The target is an ArnR1-like winged helix-turn-helix domain-containing protein from Thermoproteus.

Target sequence: MEEVDADSVLGLLKILVNYGGRANIGELARTWHLTLDELYHVLNTAENLGAVKIEKNTILITRRGLDILRMKFGDLHHLVKLKADELT

Starting minibinder: SLSPSEIVNEILMVAILVRAGEESEEEAEKELEELLKEGGVKDAKKVAKKIVSVAKEYVGKGNNVQPLIEKVLEILKEASPEEIKEIVSQ

Predicted structure:
């Protein structure tokens, strides 16, 4: 799996923002129900875009990652508010 | 040059970056003060420090950004002129 579509990166960024901008990689894989292989492909793509940074087992959203989300989904406070209902 | 809605979003972005550990307190305070002044907030420096303090309070706590966002919007609702108050009250 050499390429990851934009929807997967956007999904990662939305989850990461919901976590407050940082998340443990293992917890994220469990929560998103991904294999480690699938998660690493999405993470590497997001990192290459500058949307996240990976430090040990922690993923941190960057300003560029937040800008990408705002461009696609609009106001951040509305996005996170709706996400709580959609995660069930 | 930023609209009131854009100002609110930029402030929220800075708060999230501080929470995440991606932006230093000093950088955040300077950026927030400028944004708050552009938004017409009277005590911009004091409000900027309060927002950074709130963002720091949530570092390493929980996996839900909503409490941080709600606190920042509450601060803006109290400190901001009417146009921004309307935006943050939605």
């Amino acid at each position: 799996m050499e390429e990851v579509d934009a929807d997967s990166v956007l999904g990662l960024l939305k989850i990461l923002v919901n976590y407050g901008g940082r998340a443990n990689i293992g917890e994220l894989a469990r929560t998103w129900h991904l294999t480690l292989d699938e998660l690493y492909h999405v993470l590497n793509t997001a990192e290459n875009l500058g949307a996240v940074k990976i430090e040990k087992n922690t993923i941190l959203i960057t300003r560029r990652g937040l800008d990408i989300l705002r461009m696609k989904f609009g106001d951040l406070h509305h996005l996170v508010k709706l996400k709580a209902d959609e995660l069930t | 040059s930023l609209s009131p809605s854009e100002i609110v979003n930029e402030i929220l972005m800075v708060a999230i970056l501080v929470r995440a550990g991606e932006e230093s307190e000093e950088e955040a305070e300077k950026e927030l003060e400028e944004l708050l002044k552009e938004g017409g907030v009277k005590d911009a420096k004091k409000v900027a420090k309060k927002i950074v303090s709130v963002a720091k309070e949530y570092v390493g706590k929980g996996n839900n950004v909503q409490p941080l966002i709600e606190k920042v919007l509450e601060i803006l609702k109290e400190a901001s002129p009417e146009e921004i108050k309307e935006i943050v009250s939605q």

Every structure and change in binding described here is predicted, not measured.

## Variant 1

Problem: Does E22M outperform the starting design at binding?

Solution: No, they are predicted to perform alike. In a binder loop, Glu22 rests against target Lys53 and Leu60, forming a salt bridge with Lys53 but lying near the like-charged Glu55. Methionine gives up both charge interactions and adds packing against target Thr62, while two packing contacts elsewhere disappear. Gains and losses may cancel, and the start remains the working design.

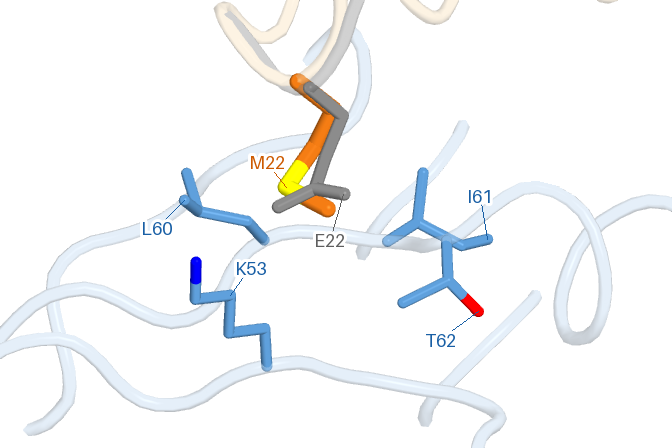
E22M, with the old side chain gray, the new one orange, and target Lys53, Leu60, Ile61 and Thr62 blue. Only one of the repeated predictions is pictured each time, with dashes for its possible hydrogen bonds; the text follows the consensus of the predictions, so the two can differ.

## Variant 2

Problem: Is E10L likely to hurt the interaction?

Solution: Yes, it is predicted to hurt. Glu10, on the binder's first helix, forms salt bridges with target Arg63 and Arg70. Leucine offers these arginines no polar partner, a plausible cause, although the variant cannot be placed reliably on the target.

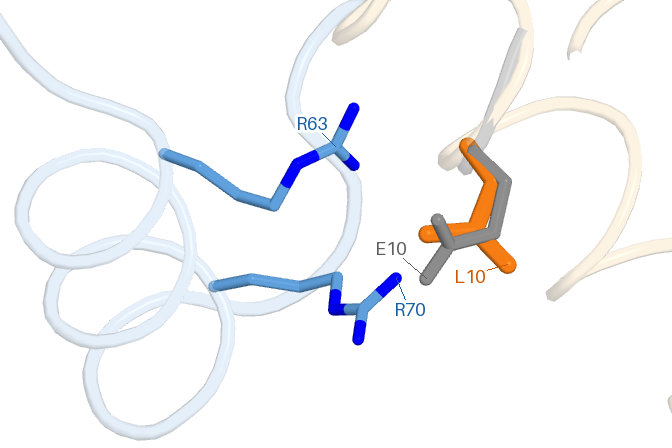
E10L, overlaid on the earlier pose, with target Arg63 and Arg70.

## Variant 3

Problem: Does E23D make this a weaker binder?

Solution: Yes, it is modelled as weaker. The binder's loop residue Glu23 pairs with target Arg63. Aspartate keeps the charge but is one carbon shorter, so it may struggle to reach; its actual placement is uncertain.

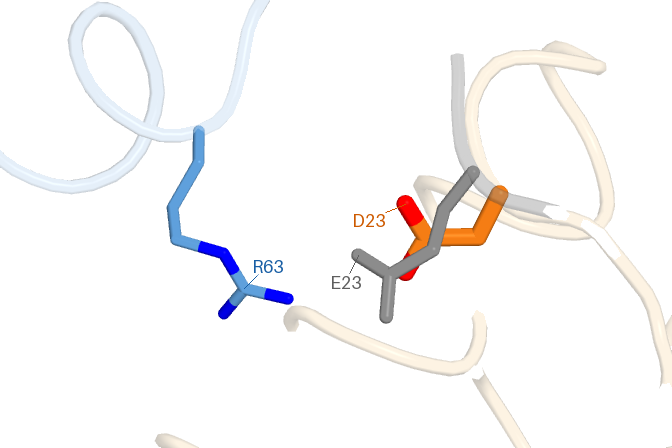
E23D with target Arg63.

## Variant 4

Problem: Would L17Y leave binding unaffected?

Solution: No, predicted binding drops sharply. Leu17, on the binder's first helix, nestles against target Thr62, Arg63 and Leu66. No dependable arrangement emerges with tyrosine, whose long, rigid ring is perhaps too large for a space that suits leucine.

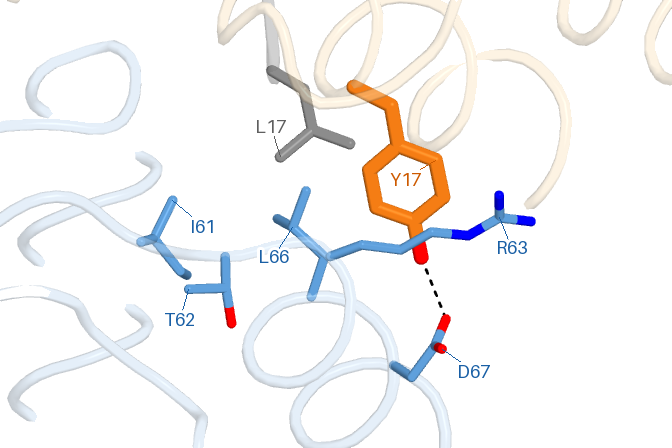
L17Y with target Thr62, Arg63, Leu66 and their neighbours.

## Variant 5

Problem: Does E22H outperform the working design?

Solution: No, it is predicted to underperform. Histidine removes the negative charge that binder Glu22 offers target Lys53, and its own contacts are unclear. Since methionine loses that charge harmlessly, the ring's shape is the likelier difficulty.

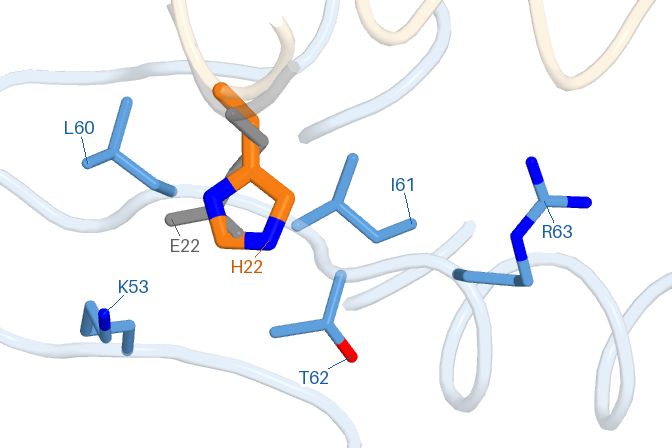
E22H with target Lys53 and Leu60 through Arg63.

## Variant 6

Problem: Should we expect N64D to harm the interaction?

Solution: No, the computed interaction stays about the same. Binder loop residue 64 only grazes target Asn18, whether as asparagine or aspartate. Binder Arg19 loses its hydrogen bond to the backbone of target Tyr19 at no evident cost. The substitution is not kept.

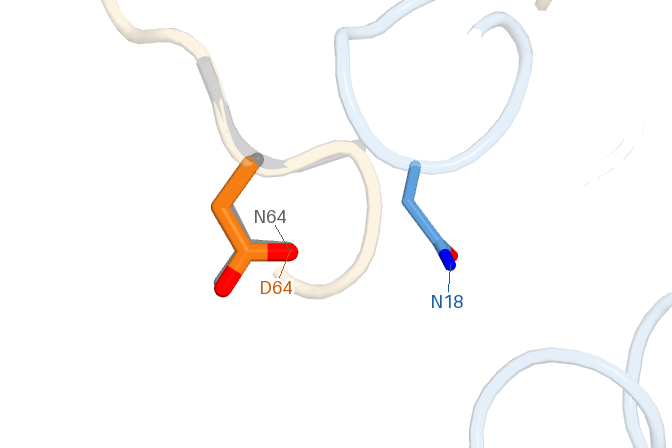
N64D with target Asn18.

## Variant 7

Problem: Is the binder weaker with I16K?

Solution: Yes, it is predicted to be far weaker. Ile16, on the binder's first helix, makes a hydrophobic contact with target Leu66. The lysine variant finds no convincing fit, possibly because it would bury a charge against a nonpolar surface.

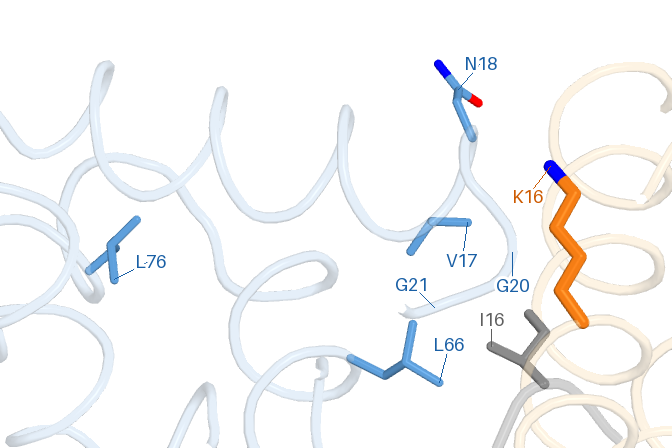
I16K with target residues including Val17, Leu66 and Leu76.

## Variant 8

Problem: Is it true that E22A leaves binding unchanged?

Solution: Yes, predicted binding is essentially unchanged. Alanine gives up binder Glu22's contacts with target Lys53 and Leu60 and merely brushes Ile61, while binder Ile69 slips off target His77. The glutamate therefore seems to contribute little overall, though it stays in the working design.

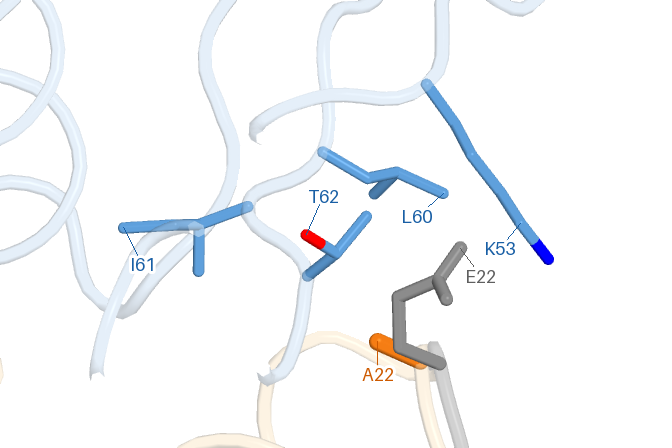
E22A with target Lys53, Leu60, Ile61 and Thr62.

## Variant 9

Problem: Does M13K bind better than the working design?

Solution: No, they are modelled as comparable. Met13, on the binder's first helix, lies against target Leu66 and Arg70. Lysine packs against target Leu66 and Leu76 and pairs with Asp67, but approaches the positive Arg63. Binder Asn9 trades target Asp75 for packing against Leu76, and binder Glu10 loses its bridge to target Arg70. The exchanges appear to balance, and lysine is not adopted.

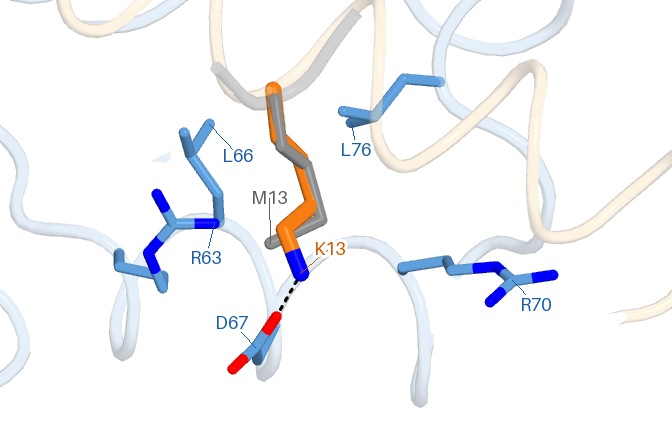
M13K with target Arg63, Leu66, Asp67, Arg70 and Leu76.

## Variant 10

Problem: Is E22W likely to impair the interaction?

Solution: Yes, the predicted damage is large. Tryptophan replaces binder Glu22 beside target Lys53 and Leu60, leaving the binding arrangement uncertain. Together with histidine, this suggests that the site accepts small or flexible side chains more readily than aromatic rings.

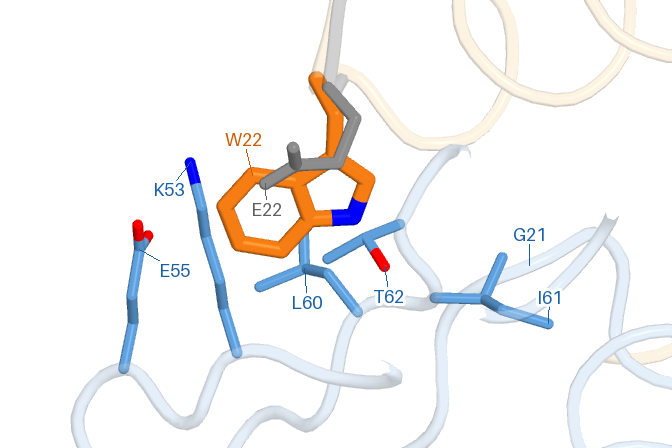
E22W, overlaid on the earlier pose, with target residues including Lys53, Glu55 and Leu60.

## Variant 11

Problem: Does R19Q weaken the binder?

Solution: No, it is predicted to be much stronger. Arg19, late in the binder's first helix, touches target Gly20 and hydrogen-bonds to the backbone of target Tyr19. Glutamine keeps only the Gly20 contact.

Elsewhere, binder Asn63 and Val65 gain backbone-to-backbone hydrogen bonds with target Gly20 and Val17 respectively, and binder Asn64 settles against target Asn18. Binder Asn63 stops packing against target Tyr19, and binder Glu22 leaves target Glu55 and Leu60. The smaller, neutral side chain may let the two backbones meet more closely. R19Q enters the working design.

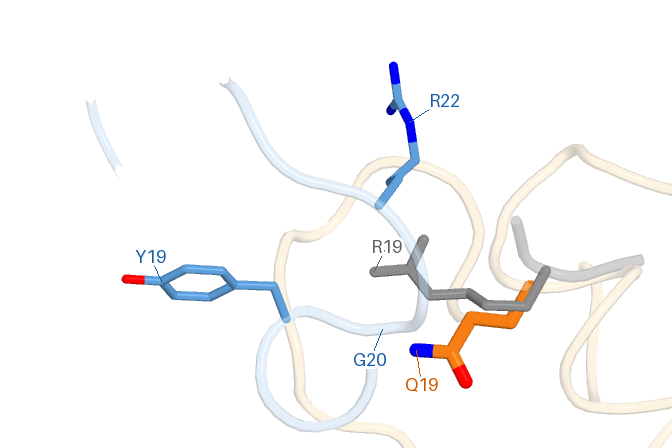
R19Q with target Tyr19, Gly20 and Arg22.

## Variant 12

Problem: Does adding E10Q outperform the new working design?

Solution: No, their predicted binding is alike. Binder Glu10's salt bridges to target Arg63 and Arg70 give way to a hydrogen bond with Arg63, and its charge no longer sits near target Asp67. Binder Glu6 takes over the Arg70 bridge. Unlike leucine, glutamine preserves a polar link, which may explain the tolerance. Glu10 stays.

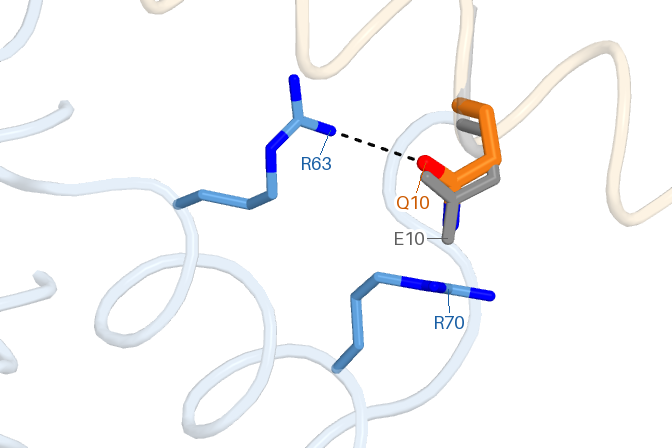
E10Q with target Arg63 and Arg70.

## Variant 13

Problem: Would S5K hurt the interaction?

Solution: No, it is expected to stay about the same. Ser5, early in the binder's first helix, scarcely reaches target Asp75, whereas lysine packs against it and forms a salt bridge. Peripheral charge pairs compete with water, perhaps explaining the lack of benefit. Ser5 is retained.

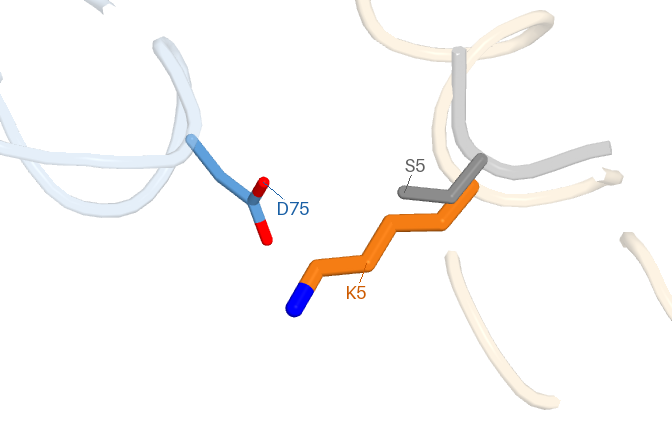
S5K with target Asp75.

## Variant 14

Problem: Does E6Q produce a weaker binder?

Solution: Not weaker, just equivalent in the prediction. Glu6, on the binder's first helix, only skims target Arg70, and glutamine makes no lasting contact. There seems little to lose here, and the working design is unchanged.

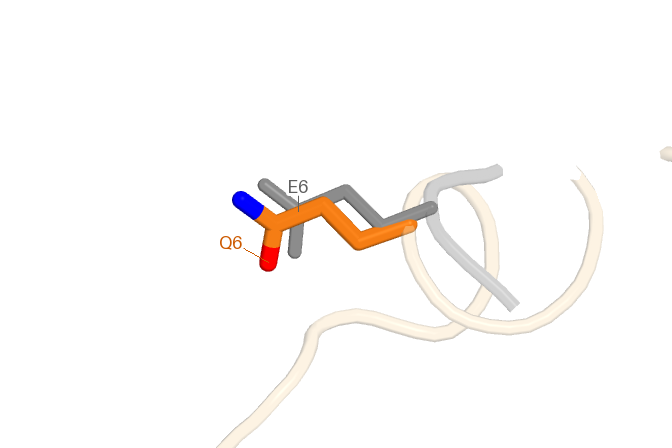
E6Q, with no target residue near enough to draw.

## Variant 15

Problem: Is binding unaffected by G21W?

Solution: No, computed binding falls. The binder's loop residue Gly21 lightly touches target Leu60, while tryptophan leans on target Arg22. That new contact does not explain the decline. Glycine permits unusual backbone angles, which this loop may need.

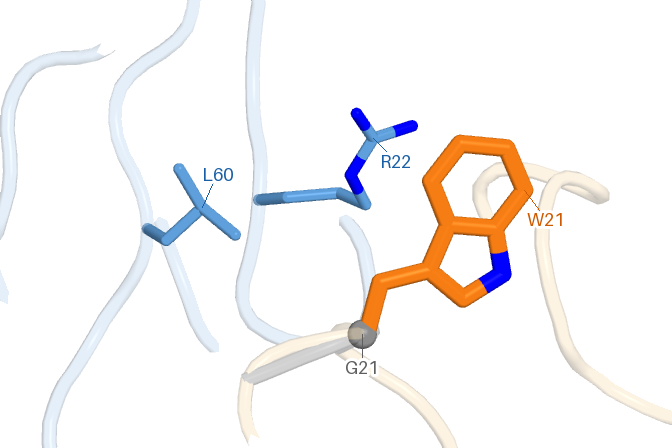
G21W with target Arg22 and Leu60.

## Variant 16

Problem: Does N9D surpass the working design at binding?

Solution: No, they are predicted to be level. Asn9, on the binder's first helix, packs against target Arg70 and Asp75 and hydrogen-bonds to Asp75 and the Leu76 backbone. Aspartate adds a salt bridge with target Arg70 and hydrogen bonds to target His77, which binder Val8 and Ile87 now touch. However, like charges replace the Asp75 hydrogen bond, possibly offsetting those gains. Asn9 stays.

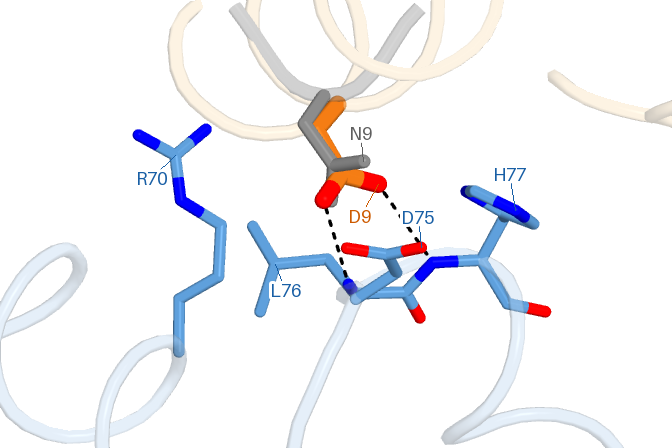
N9D with target Arg70, Asp75, Leu76 and His77.

## Variant 17

Problem: Is E22M likely to hurt the working design's interaction with the target?

Solution: No, it is predicted to help. With R19Q present, binder Glu22 contacts only target Lys53. Methionine sacrifices the salt bridge but packs against target Lys53, Leu60 and Thr62. The Leu60 contact is now a gain, which may be why a previously neutral substitution pays off. The working design becomes R19Q/E22M.

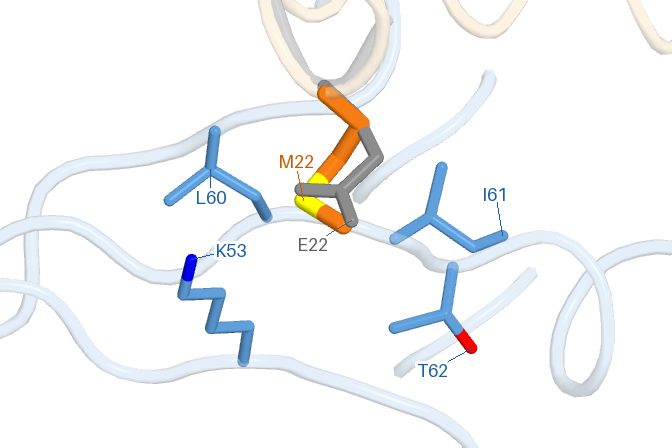
E22M with target Lys53, Leu60, Ile61 and Thr62.

## Variant 18

Problem: Does G21L make the binder weaker?

Solution: Yes, it is modelled as much weaker. Binder Gly21 makes glancing contact with target Arg22 and Leu60, and leucine packs against that arginine. As with tryptophan, added packing accompanies a poorer result, supporting the inference that the loop's shape depends on glycine.

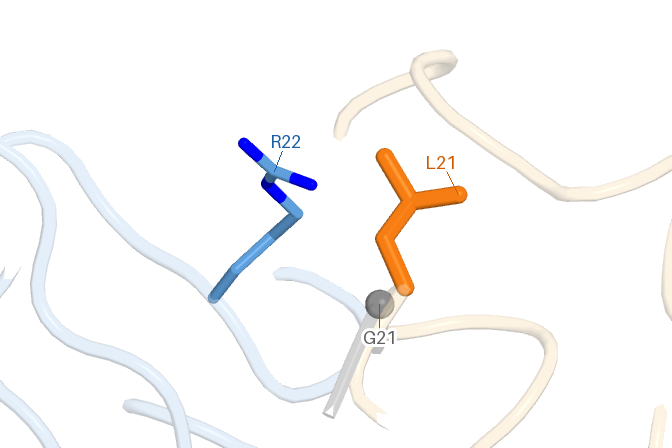
G21L with target Arg22.

## Variant 19

Problem: Would M13E leave binding as it is?

Solution: No, predicted binding rises. Binder Met13 now rests against target Arg63, Leu66 and Leu76. Glutamate keeps both leucine contacts and forms salt bridges with target Arg63 and Arg70, apparently outweighing its nearness to the negative Asp67. Lysine brought no gain in the earlier setting, consistent with the arginines favoring an acidic partner. M13E is kept.

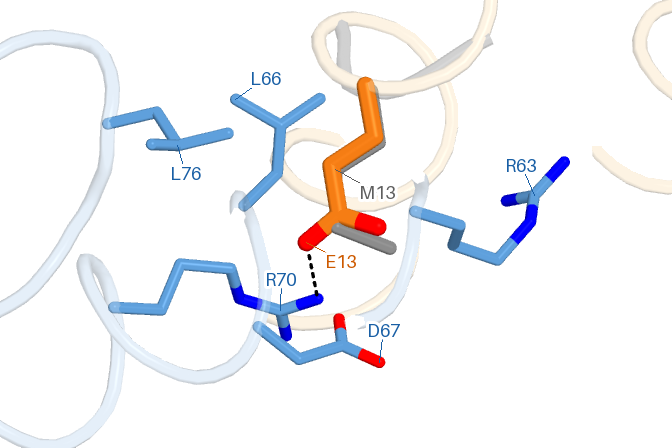
M13E with target Arg63, Leu66, Asp67, Arg70 and Leu76.

## What the target favors

The best design is M13E/R19Q/E22M, predicted to bind far better than the start, with a confidently modelled interface.

Final sequence: SLSPSEIVNEILEVAILVQAGMESEEEAEKELEELLKEGGVKDAKKVAKKIVSVAKEYVGKGNNVQPLIEKVLEILKEASPEEIKEIVSQ

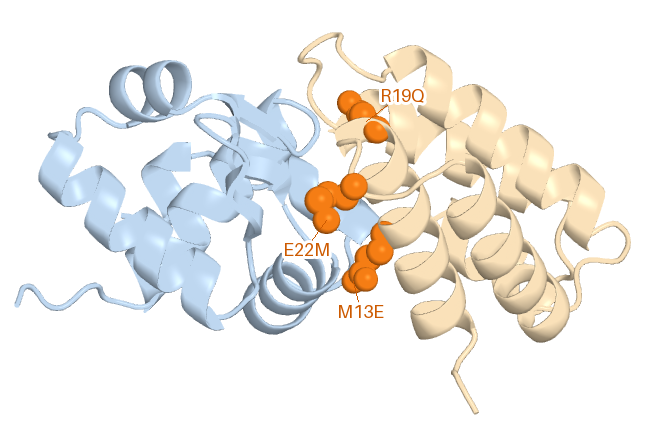
The final complex, with the target pale blue, the binder pale orange and the M13E/R19Q/E22M side chains as orange spheres.

The predictions favor a binder helix that combines hydrophobic packing with acidic partners for the target's arginines. Binder Ile16 and Leu17 cover target Leu66, while binder Glu10, Glu13, Glu23 and Glu31 engage target Arg63, the first two also reaching Arg70. Binder Asn9 hydrogen-bonds to target Asp75 and Leu76. Binder Leu12, Ile69 and Leu73 meet target His77, though no variant tests them.

At binder position 19, glutamine is favored over arginine, apparently helping binder residues 63 to 65 bond with the target's backbone. With that glutamine present, flexible methionine suits position 22, and position 21 is best left as glycine.

Within the binder, the predictions discourage leucine at 10, lysine at 16, aromatic rings at 17 or 22, bulky side chains at 21 and a shortened acid at 23. Extra salt bridges from positions 5 and 9 bring no clear predicted gain, so each new contact needs weighing against its surroundings and what it displaces.